# Mutating an antibody Fv against a helix-turn-helix regulator

The target was a helix-turn-helix transcriptional regulator from *Thioalkalivibrio*.

Target sequence: MPDNVQDPVYLSERDIARRYGVHPKTPWYWLKSSDFPEPVRLGPRCTRWRLEDLQAWEARRAGGTE

Starting Fv, numbered sequentially along each chain: VH: EVQLQQSGAELVRAGSSVKMSCKASGYTFTDKSINWVKQRPGQGLEWIGYIRPRNGFIKYNEKFKGKTTLTVDKSSSTAYMQLRSLTSEDSAVYFCARLGNYSYLGYSGYWGQGTTLTVSS VL: DISMTQGTSSLSARLGDRVTISCRASQDIKKFLNWYQQKPDGTVSLLIYYTSRLHSGVPSRFSGSGSGTDYSLTISTLEQEDIATYFCQQTFKYPPTFGGGTKLEIK

Structure prediction before any mutation:
Amino acid sequence: MPDNVQDPVYLSERDIARRYGVHPKTPWYWLKSSDFPEPVRLGPRCTRWRLEDLQAWEARRAGGTE
Amino acid sequence: EVQLQQSGAELVRAGSSVKMSCKASGYTFTDKSINWVKQRPGQGLEWIGYIRPRNGFIKYNEKFKGKTTLTVDKSSSTAYMQLRSLTSEDSAVYFCARLGNYSYLGYSGYWGQGTTLTVSS
Amino acid sequence: DISMTQGTSSLSARLGDRVTISCRASQDIKKFLNWYQQKPDGTVSLLIYYTSRLHSGVPSRFSGSGSGTDYSLTISTLEQEDIATYFCQQTFKYPPTFGGGTKLEIK
């Protein structure tokens, strides 16, 4: 995680699928079954994941926490 | 503004159960997880677990897994914690706290006022 | 579990002093370190998250720093309202754990 605050970057489920090599439904399954990051509601039908939350989750997994 | 209003102080007998509440307002309840924290004098602060109101997912501290049950009621925007088989070790102040804006960083951005539990023999 | 040590449990300082509170983790916590303030009436609030990021509404006299296992909270100019107990917390690994607290008093 960088130390400075930047404008947030938001990822769709399709972006998540590309990032991790999984099906677009997988992030919703992870949300129900693990500590996968909560998405952010940007509008009535617009729910996205904050890149900074995904990067933190990745860092914790790289450090050996599951 | 985000507010978490906890239920009042409890005086209960050892061996019984208690259920305390944490009513949330000022945000969409299902968007953010709720942490629960125990504070005893001399023991400091202990994380009990969190519940994700969106779908009911719970992560417990193993120390509390057999002692506690976390639930939510979406319709009333209220989180609950039940403690069972009470002993004097359960006498403490219990806080609920909502995660901050960077939810996976795991910090508690907004805290309730605490519920004092006293367990009598 | 990762243990968090605040080496000073109680600290006295004068108004206007620069105060530093230390926190050490038993292993590298990758800057996943937060600071909370508990006022004498028992209310708890977030001061700093992720080592150095100030929470909304927190006065700029508060700052945080550190890396690896060693972290600190600094109050540049102590004010009367800063009488409180300060807790560090790591959130790098489950379970999140807190330091034992540092009670700050005015002498």

All structures and changes in binding described here were predicted, not measured.

## Light F32L

Benchmarked against the starting design, our first incumbent, light F32L ranked about equally for predicted binding and was not kept. Light Phe32, in CDR-L1, had rested against target Ala56 and Arg60, while leucine only grazed target Met1 and Arg60. That aromatic packing appeared dispensable.

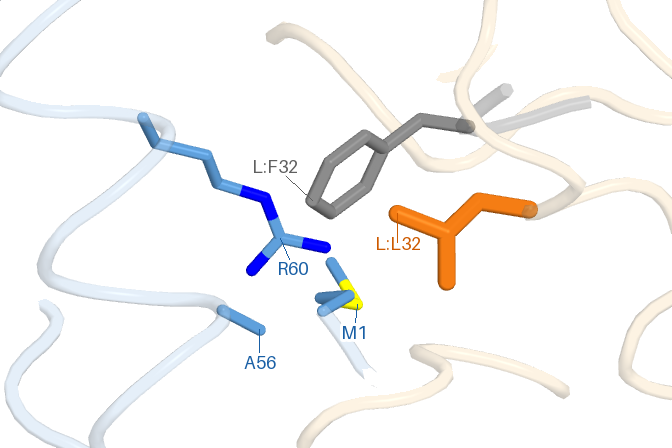
Light F32L with target Met1, Ala56 and Arg60, showing the old side chain in gray, the new one in orange and target residues in blue. The close-ups each come from a single predicted structure, whose polar contacts are dashed; some don't hold up in repeat predictions, and the text doesn't count them.

## Heavy S108L

Per the model, heavy S108L probably left affinity unchanged, and the incumbent stayed. Neither serine nor leucine made lasting target contact from this CDR-H3 position. A hydrogen bond appeared between light Lys93 and the backbone of target Gly63, without evident benefit.

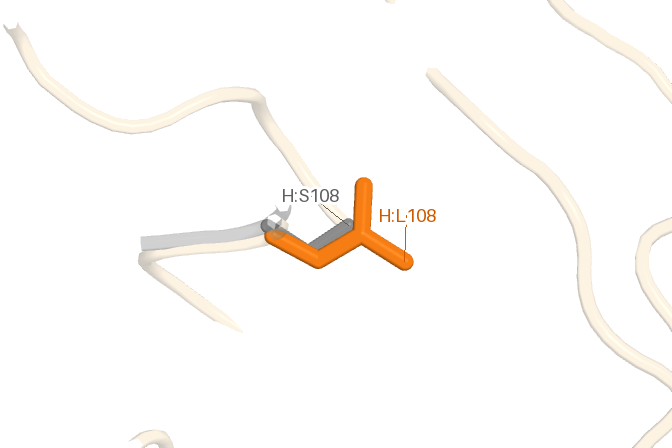
Heavy S108L, with no target residue close enough to draw.

## Heavy N55S

In the heavy N55S variant, predicted binding was weaker than in the incumbent. Heavy Asn55, in CDR-H2, had hydrogen-bonded to the backbone of target Leu31 and leaned on target Lys32. The variant could not be placed reliably, perhaps because serine was too short to replace the amide's bond.

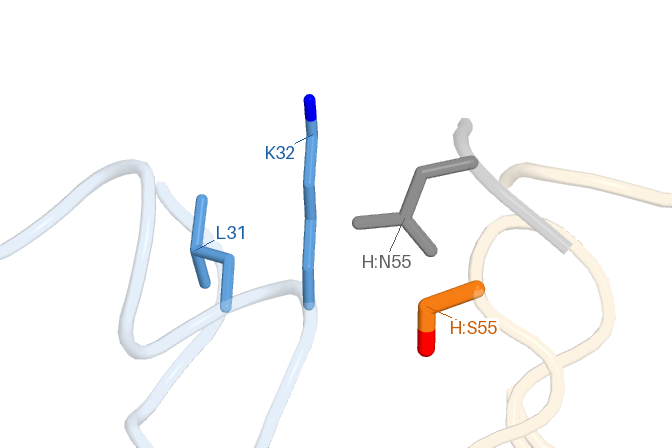
Heavy N55S with target Leu31 and Lys32.

## Light Y94N

Swapping in light Y94N left an equally good predicted binder, so the incumbent remained. The CDR-L3 tyrosine had lain against target Asp35, whereas asparagine merely brushed target Asp35 and Arg60. Heavy Tyr104 also lost its hydrogen bond to that aspartate, apparently at little cost.

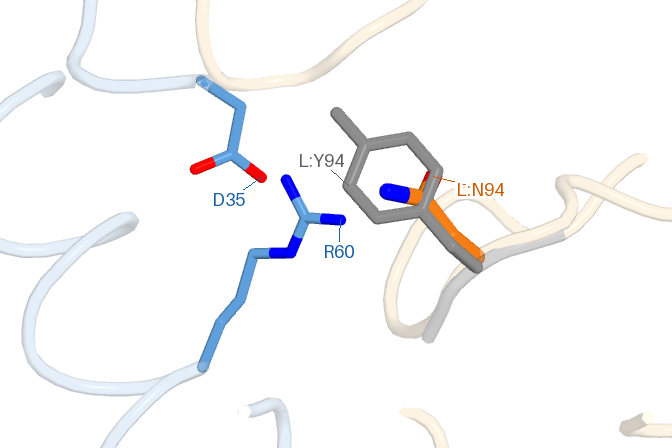
Light Y94N with target Asp35 and Arg60.

## Heavy R52K and light Y50I/Y94D

With heavy R52K and light Y50I/Y94D, predicted binding weakened sharply, and no reliable complex emerged. Heavy Arg52 had formed a salt bridge with target Glu38 and hydrogen bonds to the backbone of target Leu31, Ser34 and Phe36, a network that lysine's lone amine would struggle to reproduce. But light Tyr50's contact with target Met1 was also at stake, and light Asp94 might have repelled target Asp35, so no single mutation could be blamed.

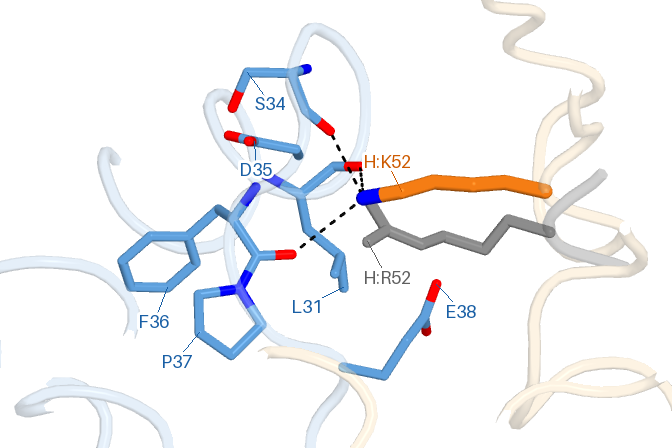
Heavy R52K with target Leu31, Ser34, Asp35, Phe36, Pro37 and Glu38.

## Heavy Y102W

For predicted binding, heavy Y102W was inconsequential, and it was set aside. Both rings sat against target Arg50 and Glu52, so the larger indole seemed to fit in CDR-H3 without adding anything.

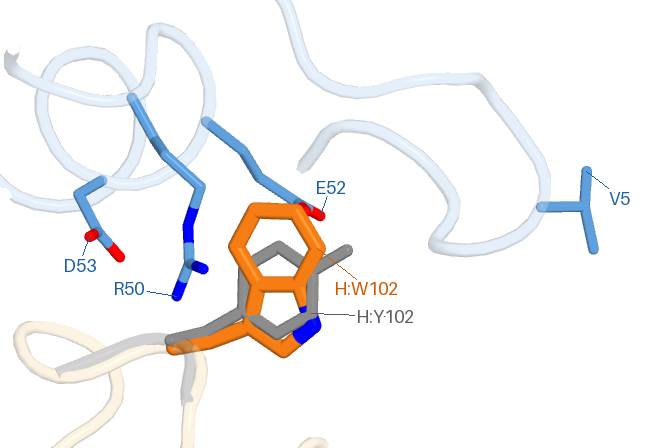
Heavy Y102W with target Val5, Arg50, Glu52 and Asp53.

## Heavy D31N/S103T/Y104W

Against the incumbent, heavy D31N/S103T/Y104W ranked lower for predicted binding, and its placement was uncertain. Neutralizing heavy Asp31 removed the charge that paired with target Arg41. Heavy Ser103 had bonded through its backbone to target Asp53, and heavy Tyr104 had nestled among target residues including Pro37, Trp57 and Arg60. Either lost charge or added bulk could have been responsible.

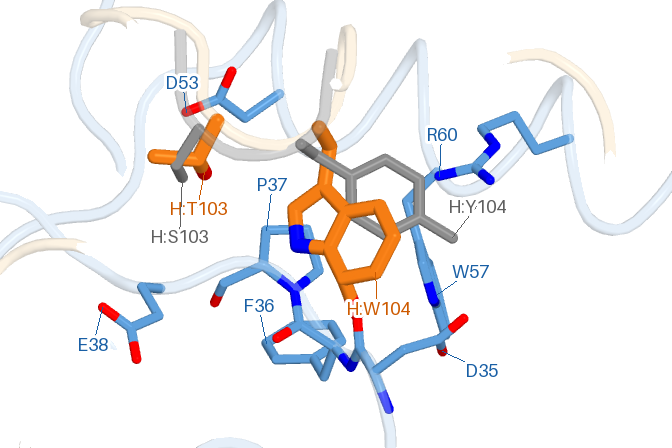
Heavy Y104W and S103T with target residues including Asp35, Pro37, Asp53, Trp57 and Arg60.

## Heavy S103L/L105Y

According to the model, heavy S103L/L105Y probably boosted affinity, and it became the incumbent. The contacts did not explain why. Heavy position 103 traded its backbone bond to target Asp53 for a glancing touch on target Glu38, while heavy position 105 went from skimming target Ala56 to skimming target Glu52.

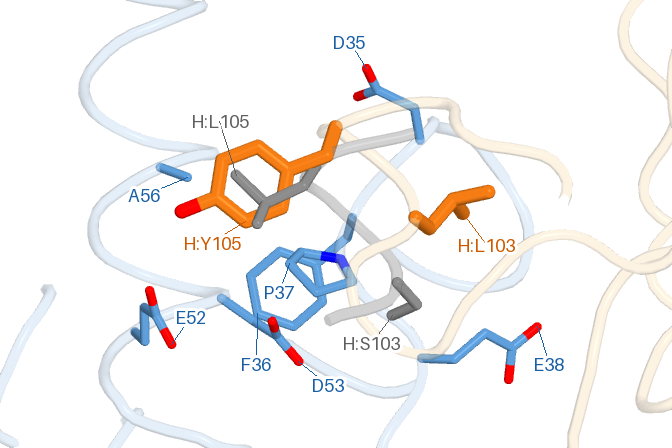
Heavy S103L and L105Y with target residues including Glu38, Glu52, Asp53 and Ala56.

## Heavy N55K/L103I

In the heavy N55K/L103I variant, modelled binding was far weaker than in the incumbent, with no dependable binding geometry. Heavy Leu103 had little contact to lose, though isoleucine's branching might have strained the loop. Heavy Lys55 replaced the amide bonded to target Leu31 and may have brought positive charge near target Lys32. Together with N55S, this suggested that the asparagine mattered.

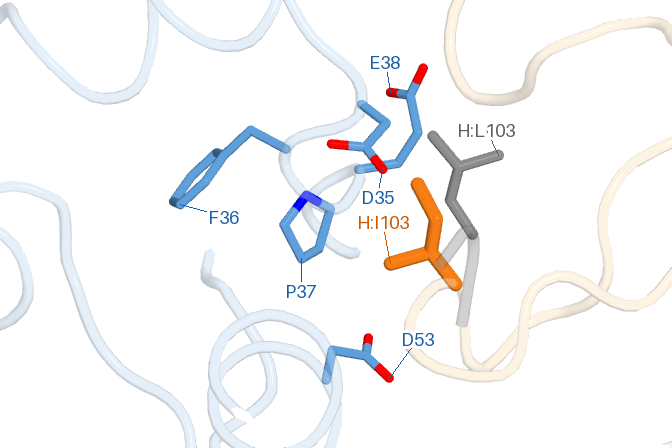
Heavy L103I, laid onto the earlier design's pose, with target Asp35, Phe36, Pro37, Glu38 and Asp53.

## Heavy R54S and light R53D/Y94F

Introducing heavy R54S and light R53D/Y94F left a weaker predicted binder. Heavy Arg54 had formed a salt bridge with target Glu38, light Arg53 had done likewise with target Glu52, and light Tyr94 had touched target Asp35. None of the replacements kept a stable contact. The lost charge pairs were a plausible cause, though neither was tested alone.

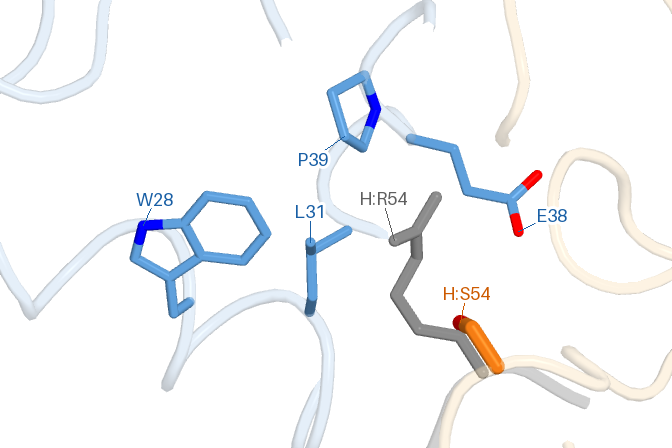
Heavy R54S with target Trp28, Leu31, Glu38 and Pro39.

## Heavy F57Y/L103S

With heavy F57Y/L103S, predicted binding held steady, and the incumbent stayed. Like phenylalanine, heavy Tyr57 covered target Lys32, Ser33 and Ser34. The restored heavy Ser103 bonded to target Glu38 and Asp53, and heavy Tyr105 gained a hydrogen bond to target Glu52. Leucine thus seemed unnecessary, hinting that Tyr105 underlay the earlier gain.

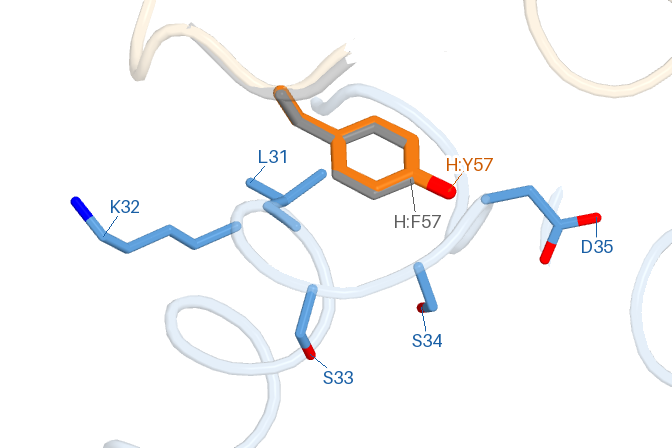
Heavy F57Y with target Leu31, Lys32, Ser33, Ser34 and Asp35.

## Heavy Y104M/Y107D and light Y94N

For predicted binding, heavy Y104M/Y107D with light Y94N was beneficial, and all three mutations entered the incumbent. Heavy Met104 gave up the tyrosine's extensive packing, and light Asn94 again only brushed target Asp35 and Arg60. Heavy position 107, previously without a lasting partner, now formed a salt bridge with target Arg50. That charge pair was an appealing explanation, but this variant did not isolate it.

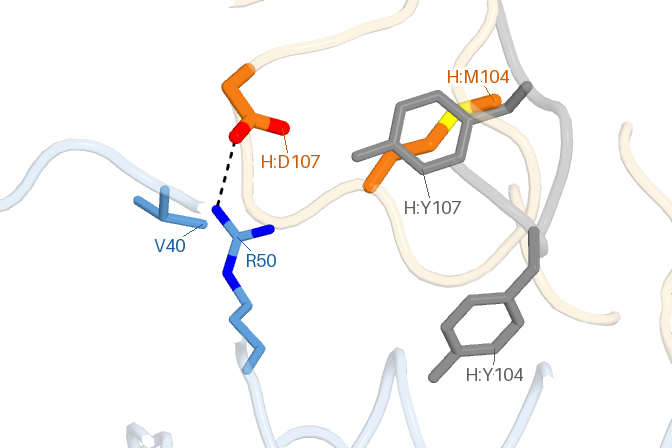
Heavy Y104M and Y107D with target Val40 and Arg50, the old binder laid onto the new pose.

## Heavy L103S

Compared with the incumbent, heavy L103S ranked higher for predicted binding and was carried forward. Leucine had only grazed target Asp53, whereas serine hydrogen-bonded to target Arg50. Heavy Met104 now settled against target Glu52 and bonded through its backbone to target Asp53, while heavy Asn101's backbone engaged target Arg60. The small polar residue may have helped the remodelled loop seat itself, a benefit not seen in the earlier background.

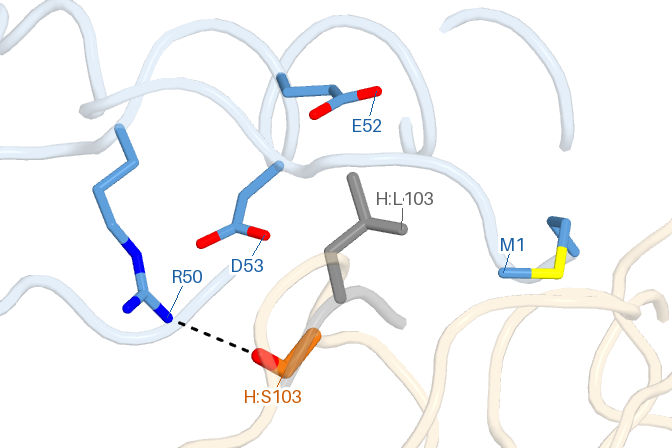
Heavy L103S with target Met1, Arg50, Glu52 and Asp53.

## Heavy M104Y and light S52I

Per the model, heavy M104Y with light S52I probably lowered affinity. Heavy Met104 had lain against target Glu52 and Ala56, but tyrosine made only faint contact with target Asp53, and heavy Ser103 lost its bond to target Arg50. Light Ile52 reached target Asp3, where serine had made no lasting contact. The rigid ring may no longer have suited the loop, though the isoleucine could also have contributed.

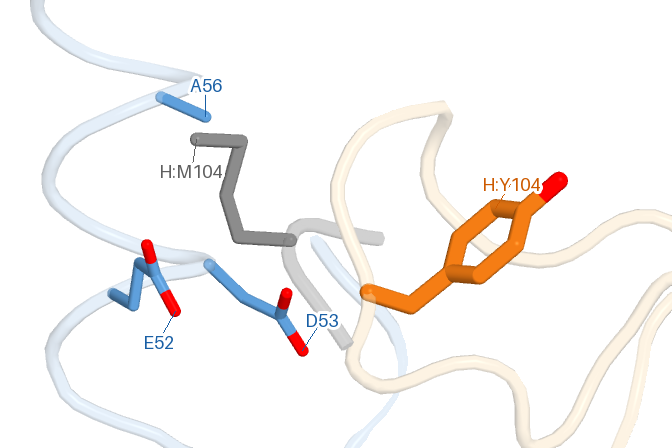
Heavy M104Y with target Glu52, Asp53 and Ala56.

## Heavy F57W/K59N/Y102H

In the heavy F57W/K59N/Y102H variant, predicted binding was about as strong as in the incumbent, which was retained. Heavy Trp57 kept its packing and added a hydrogen bond to target Lys32's backbone, and heavy Asn59 bonded to target Asp35, which lysine had only skimmed. Heavy His102 kept tyrosine's contact with target Asp35 but lost target Arg60. Gains and losses may have cancelled.

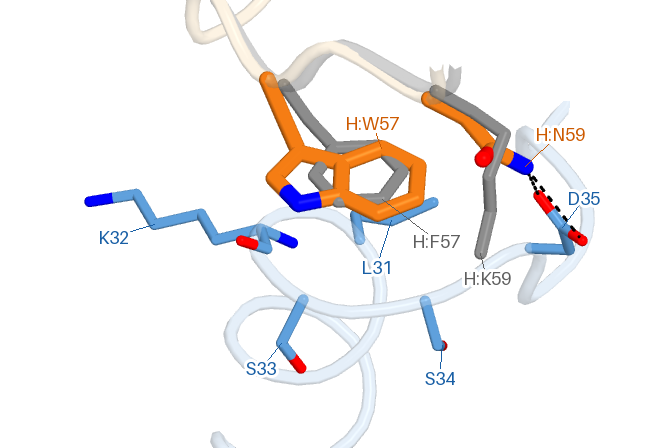
Heavy F57W and K59N with target Leu31, Lys32, Ser33, Ser34 and Asp35.

## Heavy D107R

Swapping in heavy D107R left a far weaker predicted binder. The salt bridge to target Arg50 vanished, arginine found no lasting partner, and hydrogen bonds from heavy Tyr50 to target Asp35 and heavy Asn101 to target Arg60 were lost. This single mutation supported a preference for an acid here, although charge reversal could cost more than simply removing the bridge.

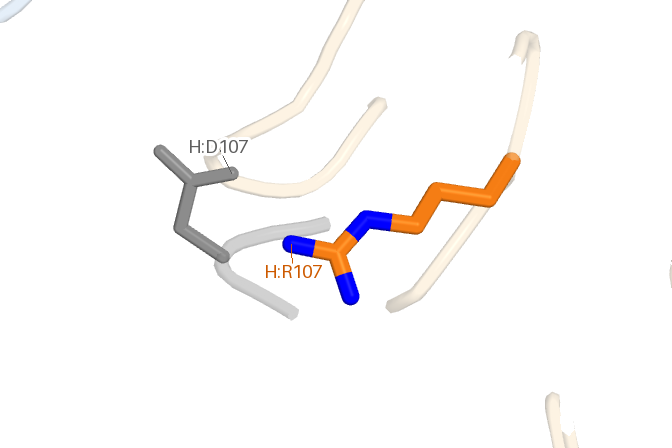
Heavy D107R, the old binder laid onto the new pose, with no target residue close enough to draw.

## What this target wants from a binder

The best design carried heavy Y104M/L105Y/Y107D and light Y94N, with heavy position 103 back at serine. Its predicted binding was far better than the starting design's, and its interface was modelled with confidence.

Final sequence: VH: EVQLQQSGAELVRAGSSVKMSCKASGYTFTDKSINWVKQRPGQGLEWIGYIRPRNGFIKYNEKFKGKTTLTVDKSSSTAYMQLRSLTSEDSAVYFCARLGNYSMYGDSGYWGQGTTLTVSS VL: DISMTQGTSSLSARLGDRVTISCRASQDIKKFLNWYQQKPDGTVSLLIYYTSRLHSGVPSRFSGSGSGTDYSLTISTLEQEDIATYFCQQTFKNPPTFGGGTKLEIK

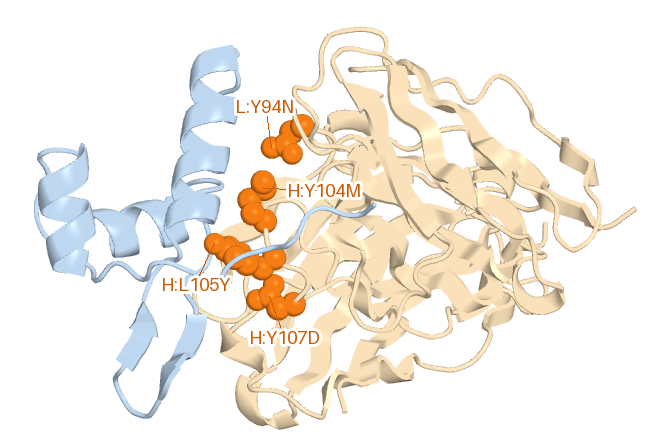
The final complex, with the target in pale blue, the binder in pale orange and side chains that differ from the start as orange spheres.

The predictions favored complementary charges, most clearly heavy Asp107 opposite target Arg50. Heavy Asp31 paired with target Arg41, heavy Arg52 and Arg54 with target Glu38, and light Arg53 with target Glu52, although these were only ever mutated in combinations.

They also favored heavy Asn55, which joined heavy Arg52 in bonding to the backbone around target Leu31. In the final CDR-H3, the preferred arrangement was a small polar Ser103, a flexible Met104 and an aromatic Tyr105 spread across target Val5, Pro8, Arg50, Glu52 and Asp53. Heavy positions 57 and 102 accepted several aromatic rings, while light 32 and heavy 108 tolerated leucine when tested.

The predictions argued against a positive charge at heavy 107, replacing heavy Asn55 or stripping out the salt bridges. Extra ring bulk brought no computed benefit at heavy 57 or 102, and preferences within CDR-H3 appeared to depend on the rest of the loop.